# Tuning a minibinder against a PaaI family thioesterase

The surface this binder covers on its target, a PaaI family thioesterase, is a stretch of β-strands and a short loop. It combines exposed hydrophobic side chains, charged residues and backbone groups available for hydrogen bonding.

Target sequence: MVGSPANLLNDRENVSIRDTIDRLNKHQPPCLTALNGPTEEINLEDKTALMSYTIPLDFCHSGNVVQGGFVASMLDAAMSHAVFANIENTTAVLTLELKVSYLAASLAGPFTAEGKIIRAGRSIAFLDGKLFNEQGELTATASSTGKIILAKTI

Starting binder: SSHFRFARLFSTEAVEVLLRIARFLLENPDASKSEVLALFERYAEEYGVSDPEELTDLKDLVEIFHDWSGDREKIEEIARALERILAAR

Modelled complex:
Amino acid sequence: MVGSPANLLNDRENVSIRDTIDRLNKHQPPCLTALNGPTEEINLEDKTALMSYTIPLDFCHSGNVVQGGFVASMLDAAMSHAVFANIENTTAVLTLELKVSYLAASLAGPFTAEGKIIRAGRSIAFLDGKLFNEQGELTATASSTGKIILAKTI
Amino acid sequence: SSHFRFARLFSTEAVEVLLRIARFLLENPDASKSEVLALFERYAEEYGVSDPEELTDLKDLVEIFHDWSGDREKIEEIARALERILAAR
């Protein structure tokens, strides 16, 4: 039934999520412009953000194997965007520690990276990341600790 | 384990405070959040931790340790990481 109170509330929630995604994609940091990694989805209940990438051969070191530093960049951005998407007034997430586990070769092409808030307080966040190739296979995981910088409010 | 090495960025005094809190939680897994926060305030004063930014970060970590206190292995891992940081100094 279009227009019921329950349907209207669901429509407003979806618009709010879409507005958040649009904001994140409008104001990408320069490194995400270089990687071309838009935010595709957020989930406020699970405290996640989902990024998509298409990695060209320019970022590869051995044939079509993506260099580990760029794998780490995809994961780090996804984890920080879980904070940007789920914690209001976040202006920066300063990575304090990043650990990446490389589980399989990440071959040039499409990737999906998921960032998740495991636990966050007012200034410290513990974050997890997962990187999936085009076939949906998990090629790398990450964990990080970030310092949350909030905008001042009255 | 290795994901807690970021604590190297804190002062020695701050790491000592965190370690005493972690050890307290191992011995007192039923402690309330208010009890642990009161203990944190006392240890911070005792060890001379006075930088406001550091105190804010430490308070967050203490609350997080309390949230995790039902997982004995996790608190033990944290305590070992803090011990290694102190031993390296």

The binder has 89 residues, so all higher numbers below belong to the target. Its N-terminal loop and helix 1 meet target Leu96, Glu97 and Phe126, while helix 4 lies along Arg119, the Gly121–Ser123 loop, Ile124, Phe126 and Lys147.

Each trial makes replacements in the incumbent, the best design so far. All structures and outcomes are computed predictions, and experiments might disagree.

## Trial 1: S2Y, H3N, D57I

Q: Binder Ser2 and His3 only graze the strands, while Asp57 bonds to target Ser123 and Lys147. What do S2Y, H3N and D57I do?

A: Predicted binding is weaker. Tyr2 gains hydrogen bonds to target Leu127 and Asp128, and Asn3 to Glu97, but Ile57 merely rests against Lys147. Losing the aspartate's salt bridge and hydrogen bond may outweigh those gains.

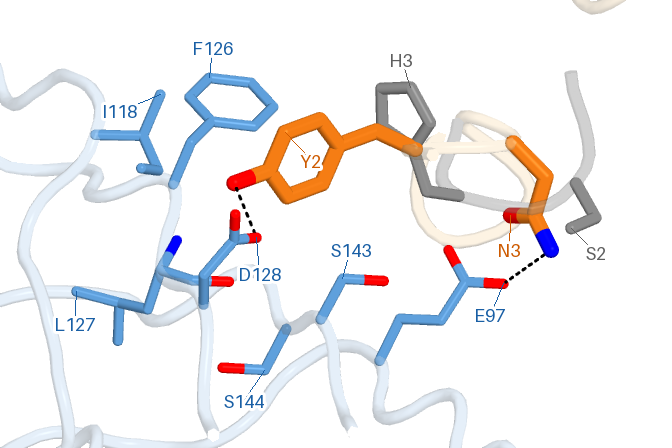
S2Y and H3N near target Glu97, Phe126 and Asp128, with the old binder overlaid on the new pose (old side chains gray, new orange, target blue). In every panel, a dashed line is a polar contact in that particular model; the text goes by what most predictions agree on, which may be fewer bonds.

## Trial 2: L9Y, D60E, I64L

Q: Binder Leu9 touches target Leu96, Ile64 touches Arg119 and Phe126, and Asp60 hydrogen-bonds to the backbone of Arg122, Ser123 and Ile124. How do L9Y, D60E and I64L fare?

A: Predicted affinity is far lower. No reliable pose emerges, but glutamate's extra carbon could push the carboxylate out of register with that backbone.

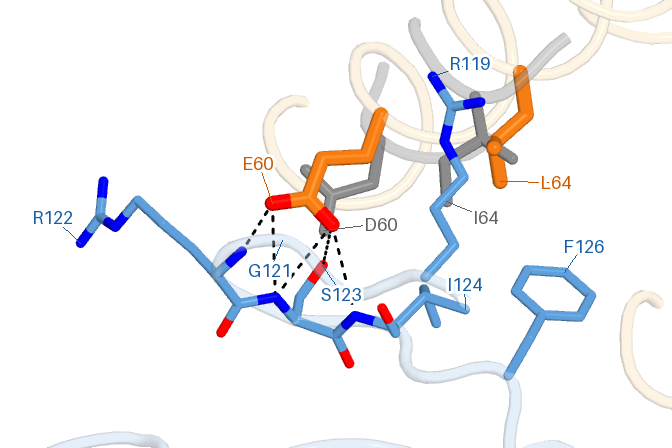
D60E and I64L beside target Arg119, Arg122 and Phe126.

## Trial 3: D60G, E63D, D67E

Q: On helix 4, Asp60 and Glu63 form salt bridges with target Arg122, and Asp67 with Arg119. What follows from D60G, E63D and D67E?

A: The variant is predicted to bind far more weakly, and its placement is uncertain. Two replacements keep their charge, so suspicion falls on glycine, which removes a carboxylate and tends to loosen helices.

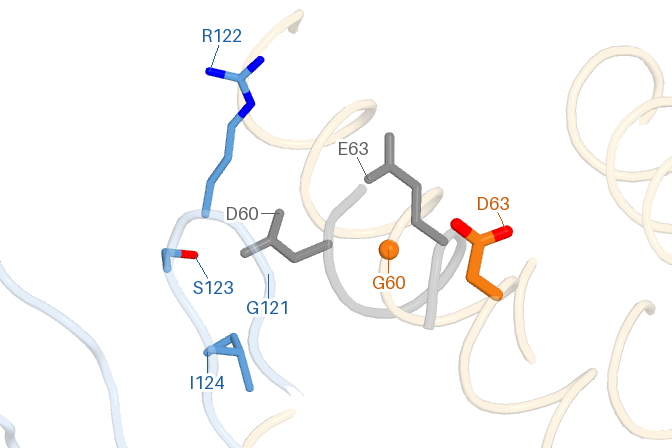
D60G and E63D at target Gly121 through Ile124.

## Trial 4: R5G, E53K, L61I

Q: Binder Arg5 bonds through its backbone to target Glu97, Glu53 pairs with Lys147, and Leu61 covers Ile124 and Phe126. What about R5G, E53K and L61I?

A: This design is inferior by the score. Gly5 keeps the backbone bond, but Lys53 leaves Lys147 and Ile61 loses Phe126. Like-charge repulsion and reduced packing are both plausible costs.

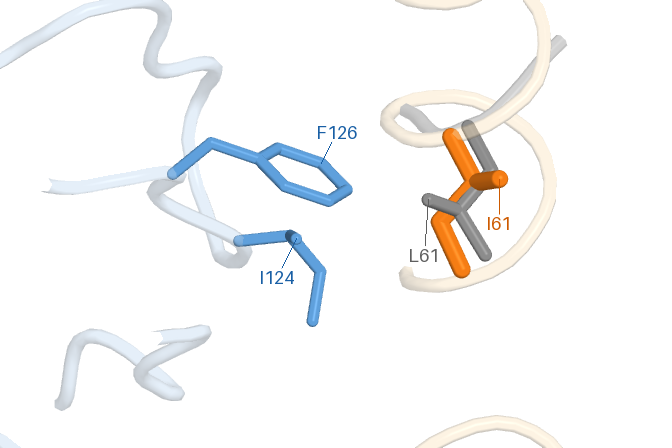
L61I next to target Ile124 and Phe126.

## Trial 5: D60L, L61E, D67E

Q: Binder Asp60 holds the target loop, Leu61 lies on Ile124 and Phe126, and Asp67 pairs with Arg119. Where do D60L, L61E and D67E lead?

A: Predicted binding is much weaker, with no dependable pose. A chemical mismatch seems likely, since leucine's side chain cannot hydrogen-bond to the loop and Glu61 would bring charge onto a hydrophobic patch.

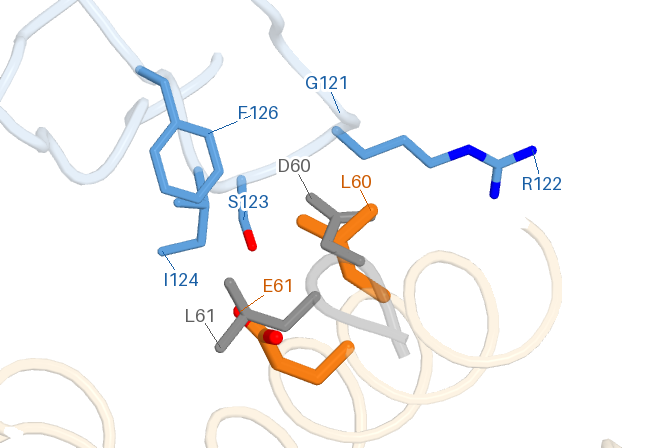
D60L and L61E near target Arg122, Ile124 and Phe126.

## Trial 6: R5N, L9M, E63P

Q: Binder Arg5, Leu9 and Glu63 contact target Glu97, Leu96 and Arg122, respectively. What happens with R5N, L9M and E63P?

A: Predicted affinity is lower. Asn5 and Met9 preserve the old contacts, but Arg122 loses its salt bridges to both position 63 and Asp60. Proline may distort helix 4 as well as removing a charge.

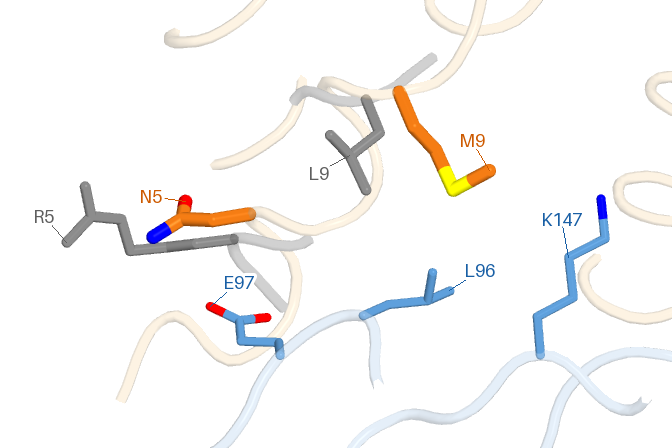
L9M and R5N with target Leu96, Glu97 and Lys147.

## Trial 7: F6M, D57Y, K59R

Q: Binder Phe6 nestles among target Leu96, Glu97, Phe126 and Thr145, Asp57 pairs with Lys147, and Lys59 sits near the like-charged Arg122. How do F6M, D57Y and K59R compare?

A: The result is far inferior by the score. With no trustworthy pose, one can only infer that losing Phe6's ring or Asp57's charge hurts.

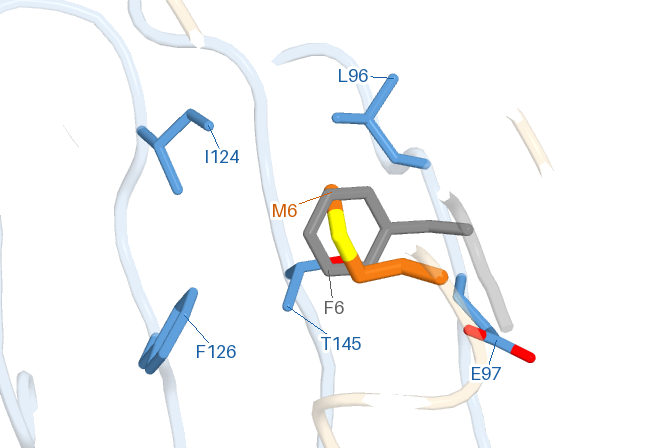
F6M among target Leu96, Phe126 and Thr145.

## Trial 8: R5G, T56Y, A79V

Q: Binder Arg5 makes a backbone bond to target Glu97, Thr56 brushes Ser123, and Ala79 on helix 5 has no lasting contact. What comes of R5G, T56Y and A79V?

A: Predicted binding is stronger, and this variant replaces the starting design as incumbent. Tyr56 lies against Ser123, Gly5 retains the backbone bond, and Val79 stays off the target. The larger ring may add useful packing, though its effect is not isolated.

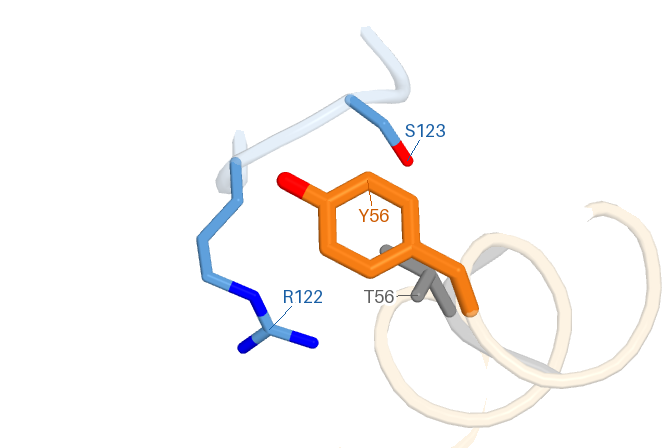
T56Y beside target Arg122 and Ser123.

## Trial 9: A7L, K59E, R84E

Q: Binder Lys59 now just skims target Arg122, while Ala7 (helix 1) and Arg84 (helix 5) lack stable target partners. What do A7L, K59E and R84E change?

A: The design is predicted to bind more tightly, so all three carry forward. Glu59 forms a salt bridge with Arg122, making the charge reversal a plausible cause. Leu7 and Glu84 remain unengaged, but binder His3 gains hydrogen bonds to Leu127 and Asp128, which could also contribute.

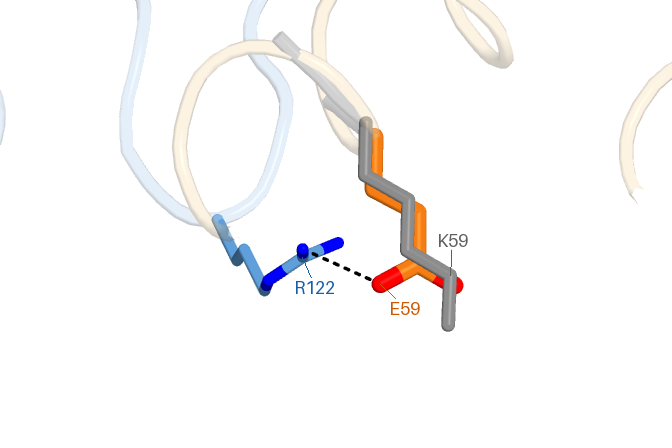
K59E with target Arg122.

## Trial 10: F4L, L61F, E63L

Q: Binder Phe4 and Leu61 both press on target Phe126, and Glu63 pairs with Arg122. What is the effect of F4L, L61F and E63L?

A: Predicted affinity is much lower, and the binder cannot be placed reliably. Exchanging ring and branched side chains may spoil the fit around Phe126, while Leu63 gives up a charge.

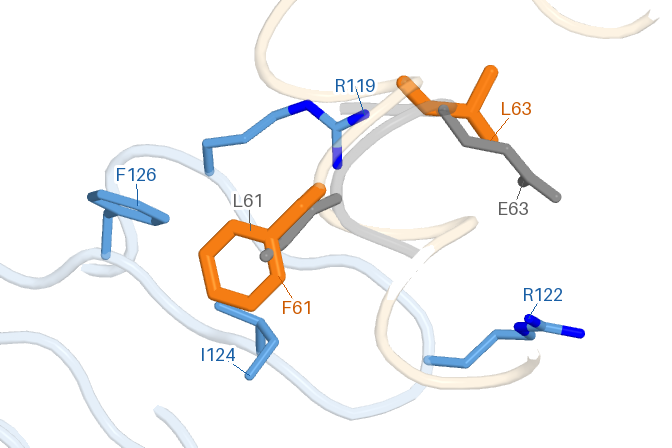
L61F and E63L near target Arg122, Ile124 and Phe126.

## Trial 11: S1L, D60Q, L61I

Q: Binder Ser1 grazes target Ser143, Asp60 grips the loop, and Leu61 spans Ile124 and Phe126. How do S1L, D60Q and L61I turn out?

A: Predicted binding is far weaker. The binder shifts, with Leu1 free, Gln60 against Ala120 and Ile61 touching only Phe126. Neutral, longer glutamine probably cannot reproduce aspartate's bonds to the loop.

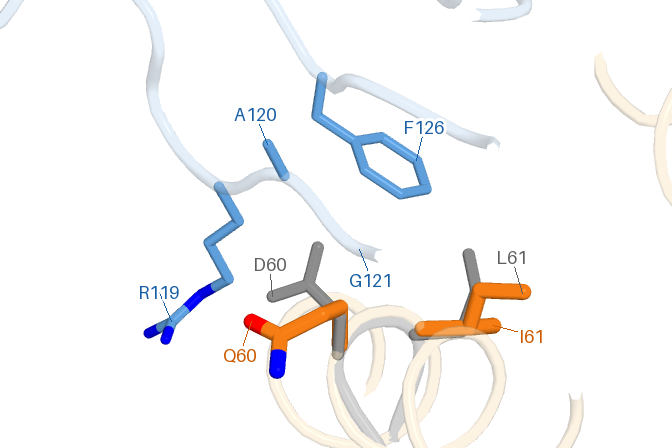
D60Q and L61I near target Ala120 and Phe126, with the old binder overlaid on the new pose.

## Trial 12: H3R, F10L, E59D

Q: Binder His3 hydrogen-bonds to target Leu127 and Asp128, Phe10 sits in a loop without stable target contact, and Glu59 pairs with Arg122. What about H3R, F10L and E59D?

A: Predicted affinity is higher, giving a new incumbent. Arg3 forms a salt bridge with Asp128, Asp59 keeps Arg122, and Leu10 stays unengaged. Binder Arg8 also pairs with Glu97, and Ser1 bonds to Lys99. Better charge matching around the N-terminus may explain the gain.

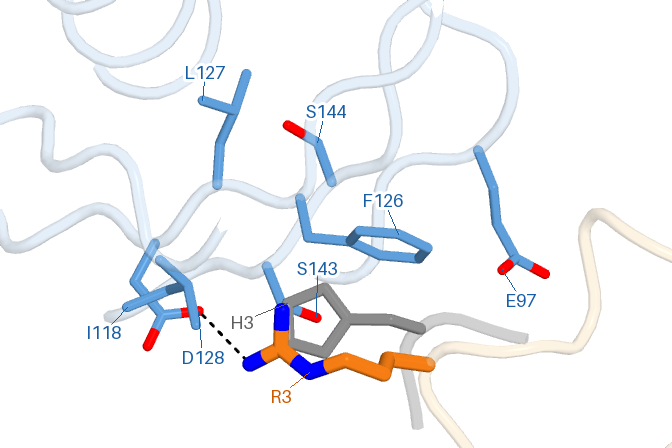
H3R near target Glu97, Phe126 and Asp128.

## Trial 13: F4H, E53L, Y56F

Q: Binder Phe4 rests on target Phe126, Glu53 pairs with Lys147, and Tyr56 leans on Ser123. What results from F4H, E53L and Y56F?

A: The variant is far inferior by the score. In a shifted pose, His4 and Leu53 lose contact and Phe56 moves onto Leu96 and Ile124. The lost ring packing and salt bridge may have helped position the binder.

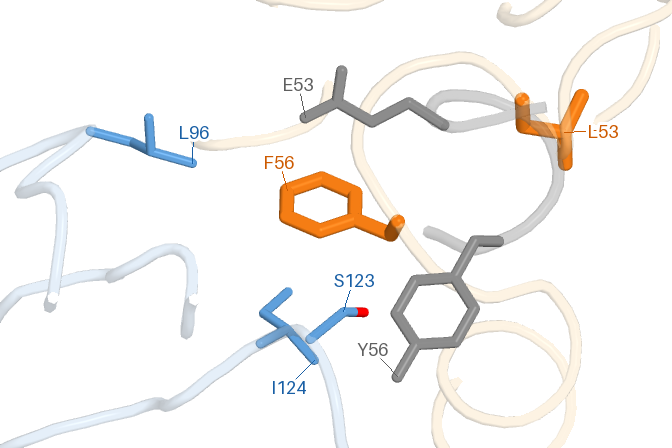
Y56F and E53L with target Leu96, Ser123 and Ile124, the old binder overlaid on the new pose.

## Trial 14: S2P, L9E, Y56V

Q: Binder Ser2 hardly reaches target Glu97, while Leu9 touches Leu96 and Tyr56 touches Ser123. How do S2P, L9E and Y56V fare?

A: This design is predicted to bind much more weakly. Pro2 and Glu9 hold nothing on the target, Val56 scarcely meets Ser123, and binder Arg8 loses Glu97. Reduced packing at positions 9 and 56 probably contributes.

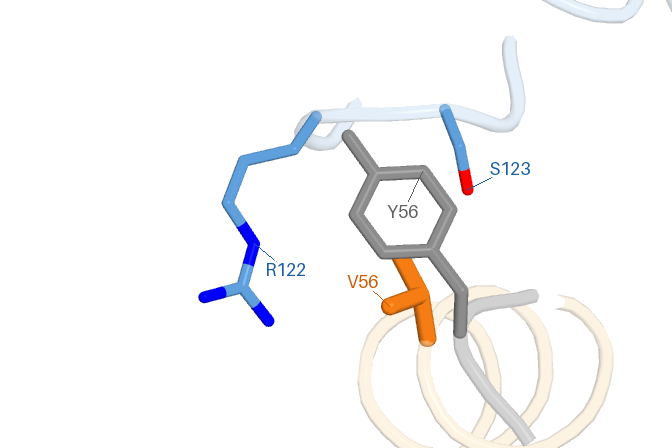
Y56V beside target Arg122 and Ser123.

## Trial 15: F6K, D59S, D60E

Q: Binder Phe6 sits against target Leu96 and Phe126, while Asp59 and Asp60 pair with Arg122. What do F6K, D59S and D60E do?

A: Predicted binding is far weaker, and no convincing pose appears. Charge on the hydrophobic patch, a missing acid and a longer side chain at the loop could each be responsible.

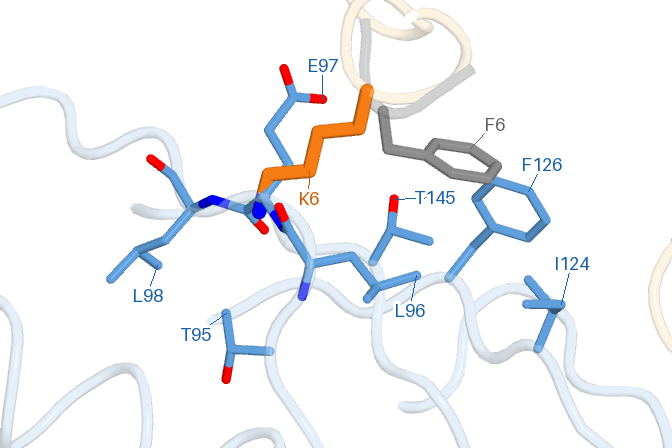
F6K near target Leu96, Phe126 and Thr145, with the variant overlaid on the earlier design's pose.

## The resulting design

The overall best comes from trial 12 and is far superior to the start by the score, with a confidently modelled interface. It carries H3R, R5G, A7L, F10L, T56Y, K59D, A79V and R84E.

Final sequence: SSRFGFLRLLSTEAVEVLLRIARFLLENPDASKSEVLALFERYAEEYGVSDPEELYDLDDLVEIFHDWSGDREKIEEIVRALEEILAAR

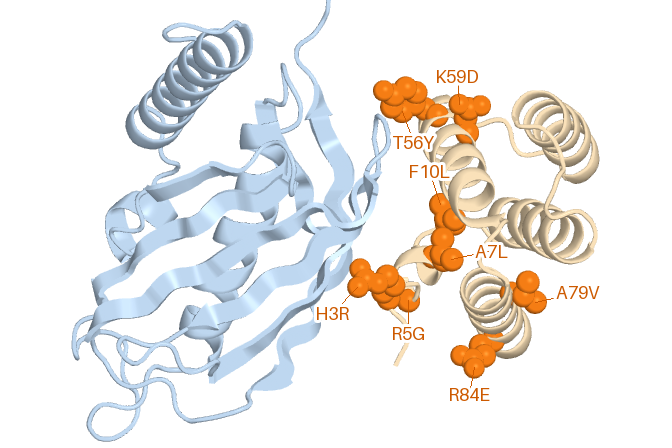
The final complex, with the target pale blue, the binder pale orange and side chains that differ from the start as orange spheres.

## What this target wants

Because the replacements come in groups, preferences at single positions are inferences. The predictions most consistently favor aspartate at binder position 60, bonded to the target backbone from Arg122 to Ile124. Every variant with glutamate, glutamine, glycine or leucine there has far lower predicted affinity.

They also favor hydrophobic cover for target Leu96, Ile124 and Phe126, supplied by binder Phe4, Phe6, Leu9, Leu61, Ile64 and Trp68, along with Tyr56 against Ser123. Around this packing, charges are complementary: binder Glu53 and Asp57 face Lys147, acids at 59 and 60 face Arg122, and Arg3 and Arg8 meet Asp128 and Glu97. Position 5 bonds through its backbone, so glycine suffices.

The predictions argue against putting charge on the hydrophobic patch, reshaping Phe4, Phe6 or Leu61, removing the acids facing Lys147, or placing proline or glycine in helix 4's contact face.